# Fitting a small helical binder to the face of ThiS

The surface covered by this binder is a patch of beta sheet with small hydrophobic side chains in the middle, charged ones around the rim and a glycine-rich tail leading away from one edge. It belongs to ThiS, a bacterial sulfur carrier in thiamine biosynthesis.

The target sequence: MIIFVNGQETQISTGHTAHDLLLDLGFERRPVAVEVNKEVIPRALLPSHVLCEHDQIEVVTLVGGG

The starting minibinder, 93 residues long: QNLSPKQRRMLRKLYELLFKLLSRHPEDSGGFTEEEFLDYLDRLAEKYGPEKFLRIVEAYIDFFYENYHDPESVAIANEIAARVRALQAELAQ

This is the structural model for those sequences.
């Protein structure tokens, strides 16, 4: 299925959680916040937050890469 | 967003504490100077607005609670959490 991560189209498996996405991107051991569709998801809820088709994801890092 | 001078001081203190916490864990910090880090956080607060920015900070400190258990890091994270709650209450008035 297709989601958007920081504005970029990304293909993931159906049933992927927000935590699974962070693992794929290499952010598991980084201080990040995840916003799904304009809502910040508490870190404890990331493993249970199942992503949906066309979800708009922002991964906000504590240290600015930009 | 129209922050009062008091709210701006409270927000600036949060930035300083976040830098202090990250400086204890330099492999997580990306090597930014304090000035660069505070400027970055100010840009995030402008981009998201103060209410959402504070929820972003909550997610950050949850990372530190999960990964670092030394008393000094816990104390800094506790201070940040307390100040987040205080600023959230101030904004809700």
């Amino acid at each position: 299925m297709i989601i958007f991560v920081n504005g970029q189209e990304t293909q993931i498996s159906t049933g992927h959680t927000a935590h699974d996405l962070l693992l794929d991107l290499g952010f598991e051991r980084r201080p990040v916040a995840v916003e799904v569709n304009k809502e910040v998801i508490p870190r404890a809820l990331l493993p249970s937050h199942v992503l949906c088709e066309h979800d708009q994801i922002e991964v906000v890092t504590l240290v600015g890469g930009g | 967003q129209n922050l009062s001078p008091k709210q701006r001081r409270m927000l600036r203190k949060l930035y300083e504490l976040l830098f202090k916490l990250l400086s204890r864990h330099p492999e997580d910090s990306g090597g930014f100077t304090e000035e660069e880090f505070l400027d970055y956080l100010d840009r995030l607060a402008e981009k998201y607005g103060p209410e959402k920015f504070l929820r972003i900070v909550e997610a950050y400190i949850d990372f530190f609670y999960e990964n670092y258990h030394d008393p000094e890091s816990v104390a800094i994270a506790n201070e940040i959490a307390a100040r987040v709650r205080a600023l959230q209450a101030e904004l809700a008035q």

Every structure and binding outcome here comes from computation, with nothing measured in the lab. Each variant is built on and compared with the current lead, the best design up to that point.

## The sheet and its charged rim

What does tryptophan do in place of Ile56, which rests on the target's Ala33 and Val60 from the binder's third helix? Predicted affinity decreases. Tryptophan keeps both partners and reaches the target's Val34, Glu35 and Val40, but the binder's Tyr40 and Lys52 lose touch with target Val63 and Val40, respectively. The bulky, rigid ring may unsettle the surrounding fit.

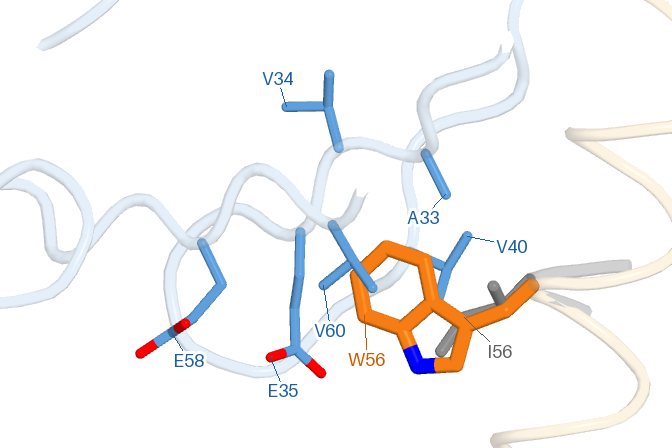
Tryptophan (orange) in place of Ile56 (gray), with target residues in blue, including Ala33, Glu35, Val40 and Val60. Only one of the repeated predictions is pictured each time, with dashes for its possible hydrogen bonds; the discussion ignores those that don't recur across predictions.

How does phenylalanine fare in place of Glu66, which forms a salt bridge with the target's Arg43? The replacement is computed to be unfavorable. The ring finds no lasting partner, and although the binder's Leu41 now meets target Leu62, that apparently does not repay the lost charge pairing.

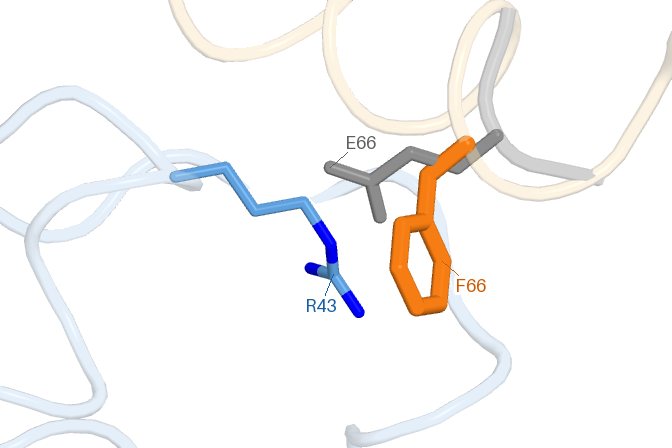
Phenylalanine in place of Glu66, beside target Arg43.

What about tyrosine in place of Leu22, asparagine in place of Phe63 and leucine in place of Phe64? On the target, Leu22 touches Leu62, Phe64 touches Pro31, and Phe63 lies against Arg29, Arg30, Pro31 and Arg43. Predicted affinity decreases sharply. No reliable bound arrangement emerges, so there are no new contacts to read and no single replacement to blame.

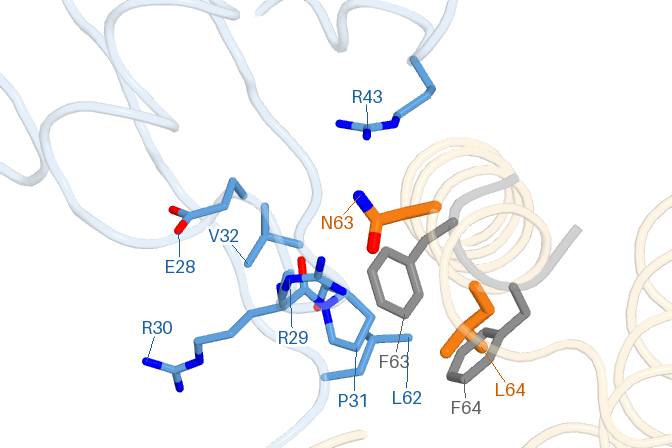
Asparagine in place of Phe63 and leucine in place of Phe64, near target Arg29, Pro31, Arg43 and Leu62.

What follows from tryptophan in place of Phe37, asparagine in place of Tyr48 and valine in place of Phe64? The originals, in that order, graze the target's Leu62, cover its Val60 and meet its Pro31. This variant is expected to be a weaker binder. Trp37 settles against target Leu62 and Val63, but Asn48 only brushes target Glu35 and Val64 has no regular partner. The losses at the smaller side chains may outweigh the gain.

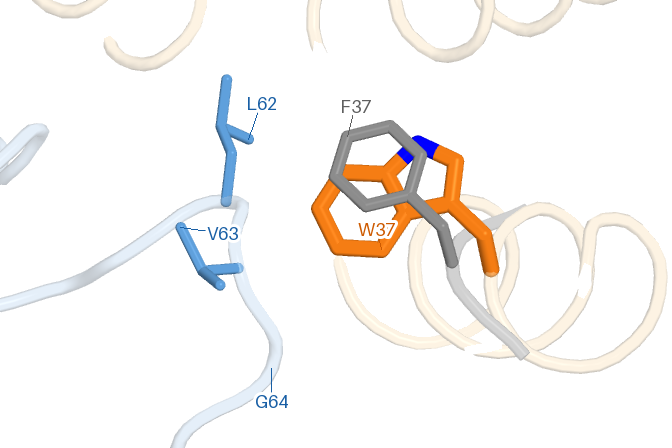
Tryptophan in place of Phe37, beside target Leu62, Val63 and Gly64.

What happens with only glutamine in place of Phe63, the ring lying against the target's Arg29, Arg30, Pro31 and Arg43? It is predicted to be strongly deleterious, and the binder can no longer be placed with confidence. A flat aromatic face suits proline rings and the long stems of arginines, and a flexible amide probably cannot provide that support.

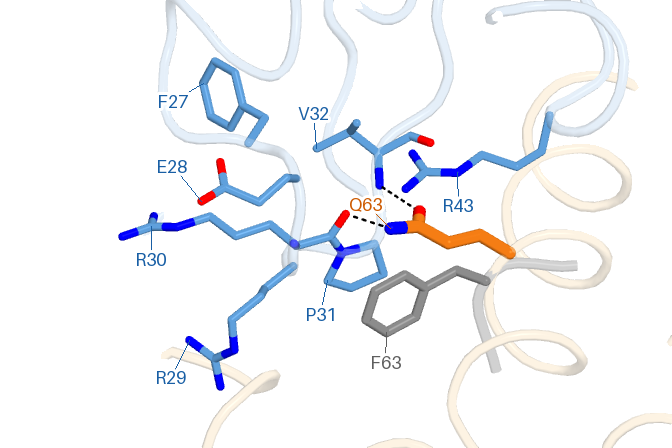
Glutamine in place of Phe63, among target Arg29, Arg30, Pro31 and Arg43.

How does tyrosine serve in place of Lys52, which touches the target's Val40, forms a salt bridge with its Glu35 and hydrogen bonds to its Lys38 backbone? Predicted affinity decreases. Tyrosine keeps these partners but offers Glu35 a neutral hydrogen bond, which suggests that the positive charge matters. The binder's Tyr40 also slips off target Val63.

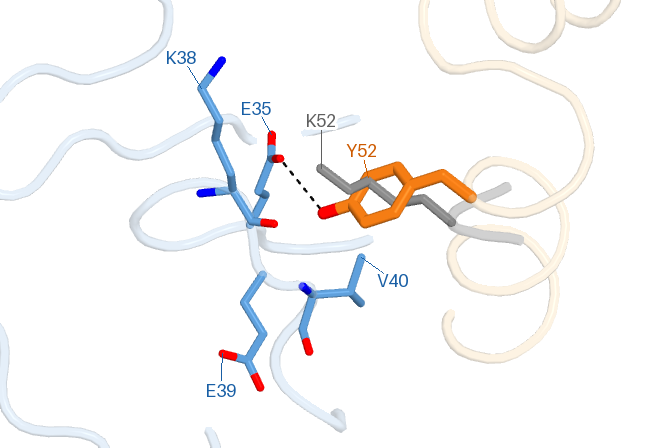
Tyrosine in place of Lys52, near target Glu35, Lys38 and Val40.

## Along the target's tail

What comes of tyrosine in place of Phe32, valine in place of Arg55 and leucine in place of Phe64, whose target partners are Gly64, Val40 and Pro31, respectively? The combination is computed to be unfavorable. Tyr32, in a binder loop, adds contact with target Val63 and a hydrogen bond to the target's Gly65 backbone. Val55 keeps its partner, while Leu64 lets go of Pro31. That gap or the missing arginine charge could be responsible, but the effects cannot be separated.

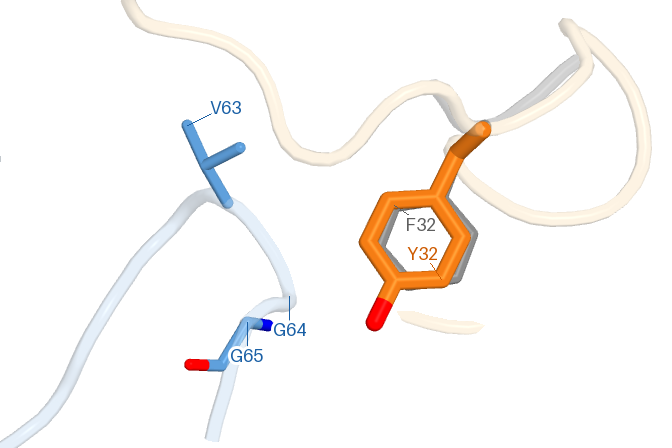
Tyrosine in place of Phe32, along target Val63, Gly64 and Gly65.

And glutamine in place of Phe32, with phenylalanine in place of Tyr40 and histidine in place of Glu66? Phe32 meets target Gly64, Tyr40 lines the tail and hydrogen bonds to the target's Thr61 backbone, and Glu66 pairs with target Arg43. The result is expected to be a weaker binder. Gln32 gains a hydrogen bond to the Gly64 backbone, but Phe40 lacks the hydroxyl for Thr61, and His66 touches Arg43 without a salt bridge. Those lost polar links plausibly share the cost.

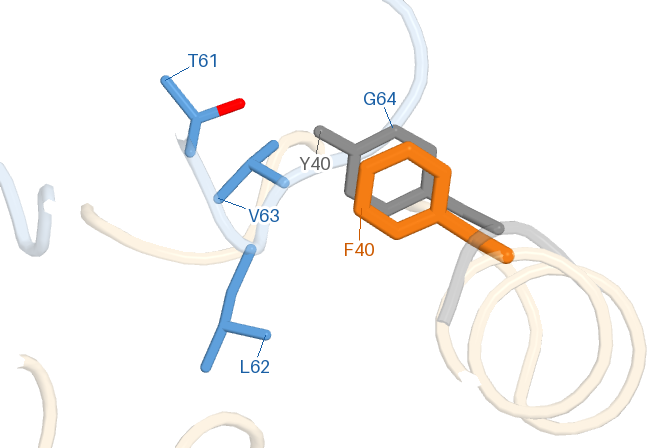
Phenylalanine in place of Tyr40, along target Thr61 through Gly64.

## Around the proline loop and the neighboring sheet

What does tyrosine do in place of Phe63, against the target's Arg29, Arg30, Pro31 and Arg43? Predicted affinity increases greatly, and this variant becomes the current lead. The ring retains all those neighbors, and its hydroxyl hydrogen bonds to the Arg29 backbone. In this setting, the benefit likely comes from adding a polar link without giving up aromatic packing.

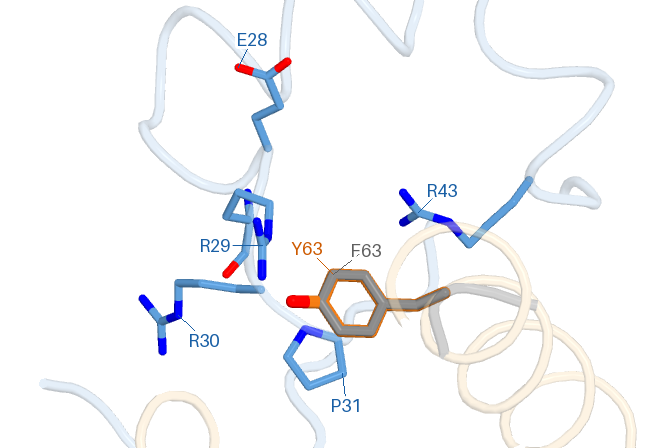
Tyrosine in place of Phe63, among target Arg29, Arg30, Pro31 and Arg43.

How about leucine in place of Asp28, a binder loop residue resting on the target's Pro31? The replacement is predicted to be beneficial and joins Tyr63 in the current lead. The partner is still Pro31, whose nonpolar ring is presumably better matched by a hydrocarbon side chain than by a carboxylate that prefers water.

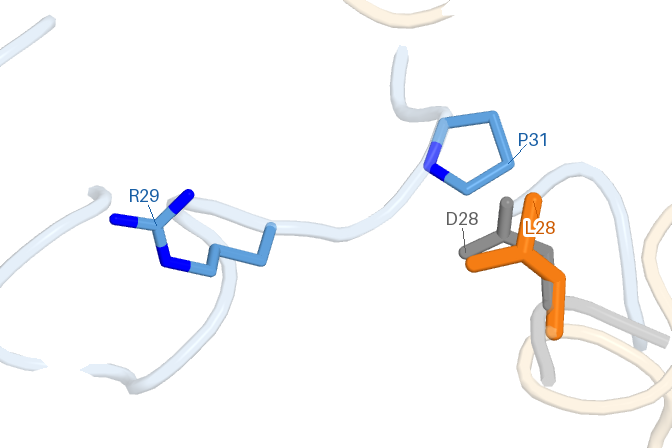
Leucine in place of Asp28, near target Arg29 and Pro31.

What is the effect of methionine in place of Ile56, over the target's Ala33 and Val60? It is predicted to be neutral, so the current lead keeps isoleucine. Methionine additionally reaches target Val40, and the binder's Tyr48 gains a hydrogen bond to target Glu58, while its Tyr60 loses packing against target Val60. The flexible chain seems to fit, with gains and losses roughly balancing.

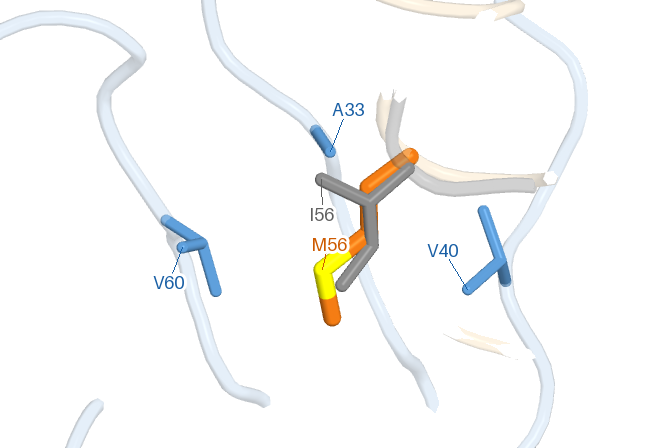
Methionine in place of Ile56, over target Ala33, Val40 and Val60.

What if methionine in place of Ile56 comes with serine in place of Gln1 and phenylalanine in place of Tyr63? Ile56 sits on the sheet as before, Gln1 has no stable target partner, and Tyr63 bonds to the target's Arg29 backbone. This variant is expected to be a stronger binder, and all three replacements enter the current lead alongside Leu28.

Met56 again reaches target Val40 and binder Tyr48 again bonds to target Glu58. Ser1 makes no lasting contact, and Phe63 keeps its packing but forfeits the hydrogen bond. The contacts do not explain the gain, given how Met56 and Tyr63 each fare alone. Effects need not add up across different backgrounds.

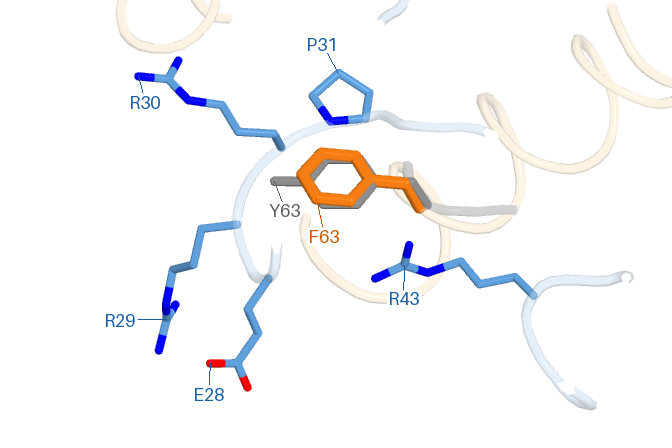
Phenylalanine in place of Tyr63, among target Arg29, Arg30, Pro31 and Arg43.

## Across the width of the interface

How does histidine fare in place of Lys52, the partner of the target's Glu35, Val40 and Lys38 backbone? It is computed to be unfavorable. Histidine hydrogen bonds to Glu35 and still touches Val40, but both the salt bridge and the backbone bond disappear. As with tyrosine, a mostly uncharged ring seems a poor substitute for a long, positive side chain.

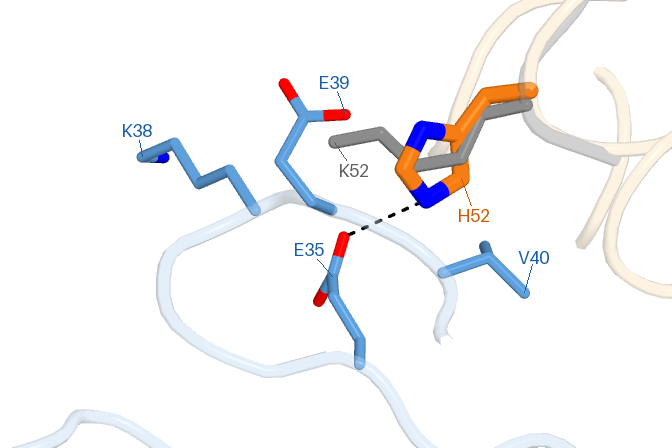
Histidine in place of Lys52, near target Glu35, Lys38 and Val40.

What about alanine in place of Leu22, a first-helix residue that now leans on the target's Val63? Predicted affinity is essentially unchanged, and leucine stays. Alanine falls out of contact, while the binder's Tyr40 gains a hydrogen bond to target Thr61. Either the leucine contributes little or the new bond compensates.

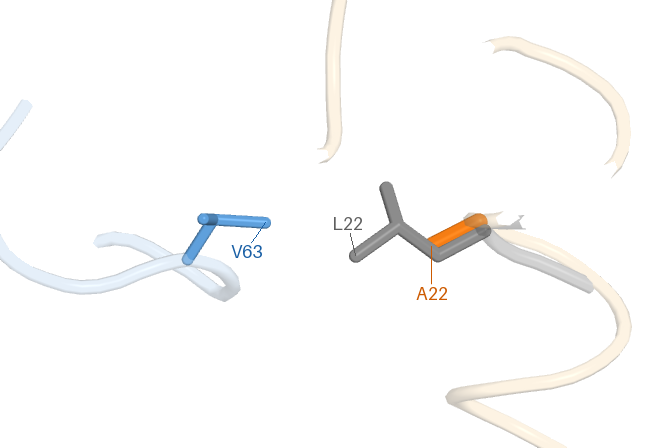
Alanine in place of Leu22, beside target Val63.

What results from arginine in place of Leu28, leucine in place of Phe37 and arginine in place of Ala59, which contact the target's Pro31, Leu62 and Ala33, respectively? The set is predicted to be severely deleterious and yields no dependable complex. Large positive side chains may be hard to fit against nonpolar spots near the target's own arginines, though no replacement is tested alone.

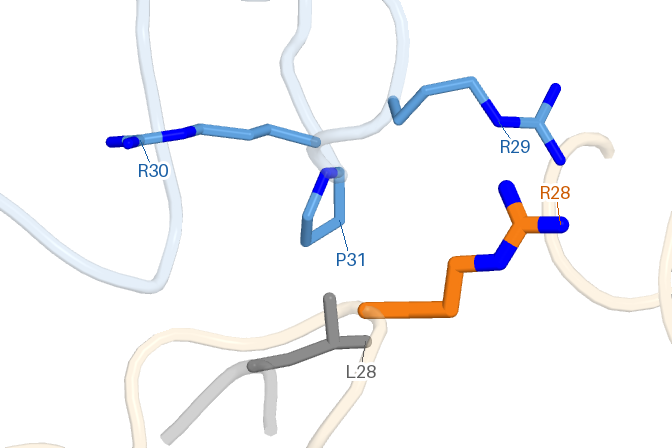
Arginine in place of Leu28, near target Arg29, Arg30 and Pro31.

How does the binder respond to glutamate in place of Leu28, methionine in place of Asp62 and tyrosine in place of Glu66? Leu28 covers target Pro31, and both acids meet target Arg43, Glu66 through a salt bridge. Predicted affinity decreases steeply. The new glutamate only skims the target's proline loop and Val63, while Met62 and Tyr66 touch Arg43 with no opposing charge. Lost nonpolar packing and lost charge pairing probably both contribute.

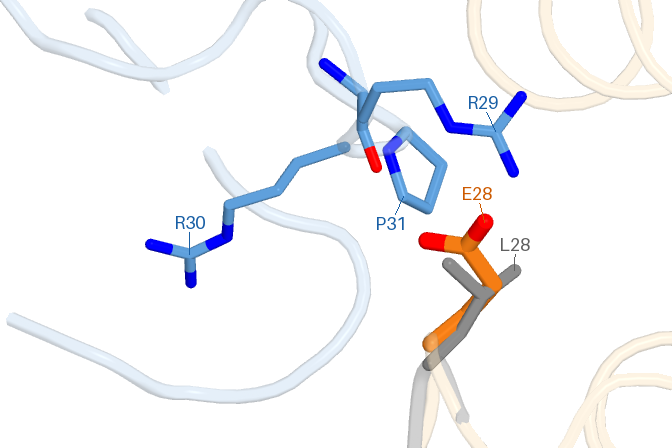
Glutamate in place of Leu28, near target Arg29, Arg30 and Pro31.

What does serine do in place of Tyr48, which reaches from the second helix to cover target Val60 and bond to target Glu58? The replacement is predicted to be neutral and is not carried forward. Serine makes no persistent contact, and the binder's Met56 leaves target Val40, so these interactions appear dispensable here.

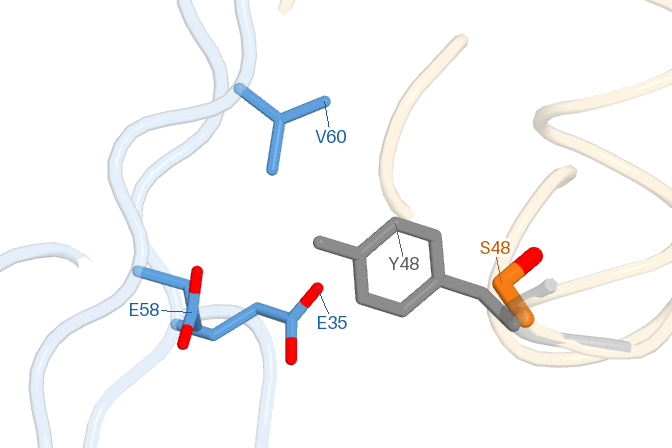
Serine in place of Tyr48, near target Glu35, Glu58 and Val60.

And valine in place of Phe37, histidine in place of Lys52 and leucine in place of Met56? On the target, Phe37 meets Leu62, Lys52 engages Glu35, Lys38 and Val40, and Met56 spans Ala33, Val40 and Val60. This combination is computed to be unfavorable. Val37 loses its partner, Leu56 keeps only Ala33, and His52 again lacks the salt bridge. Histidine alone already lowers predicted affinity, so the part played by the other two is uncertain.

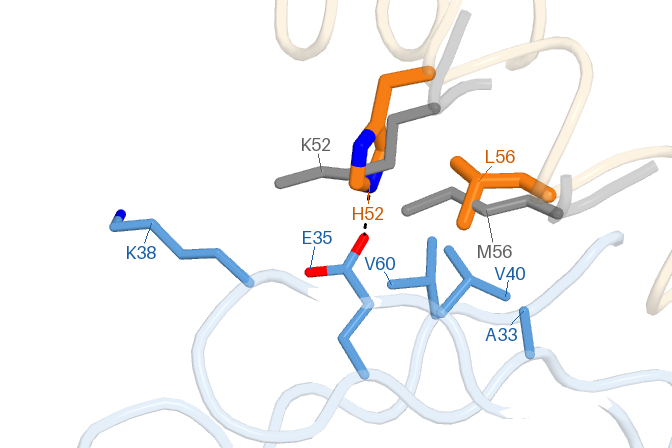
Histidine in place of Lys52 and leucine in place of Met56, near target Ala33, Glu35, Lys38, Val40 and Val60.

## The whole interface

The best design overall carries serine in place of Gln1, leucine in place of Asp28 and methionine in place of Ile56. Its interface is modelled with confidence, and it is expected to be a much stronger binder than the start.

Its sequence: SNLSPKQRRMLRKLYELLFKLLSRHPELSGGFTEEEFLDYLDRLAEKYGPEKFLRMVEAYIDFFYENYHDPESVAIANEIAARVRALQAELAQ

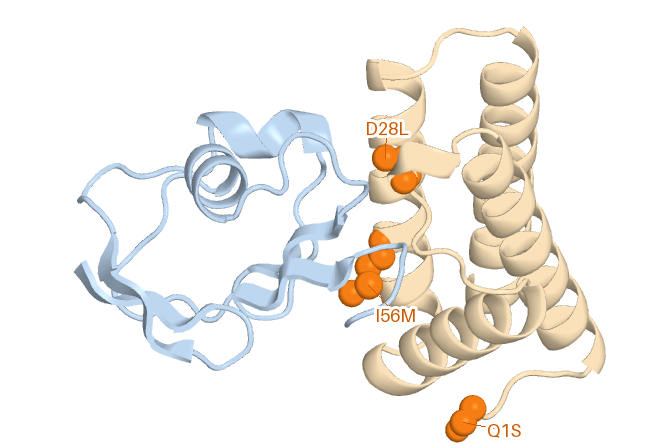
The final complex, with ThiS in pale blue, the binder in pale orange and side chains that differ from the start as orange spheres.

The predictions favor an aromatic ring, phenylalanine or tyrosine, at binder position 63 against the target's proline loop, with leucine at 28 on target Pro31. Over the sheet they favor isoleucine or methionine at 56, and at the rim complementary charges: Lys52 for target Glu35 and Glu66 for target Arg43. The binder's Tyr40 and Tyr60 hydrogen bond to the target backbone, and Phe37 and Phe64 add packing, although none of these is tested alone. Positions 22 and 48 each tolerate a small side chain.

The predictions argue against an amide at 63, tryptophan at 56 and uncharged rings in place of either salt-bridging residue. With less certainty, since the evidence comes from combined replacements, they also discourage shrinking Phe37 or Phe64 and putting arginine or glutamate at 28.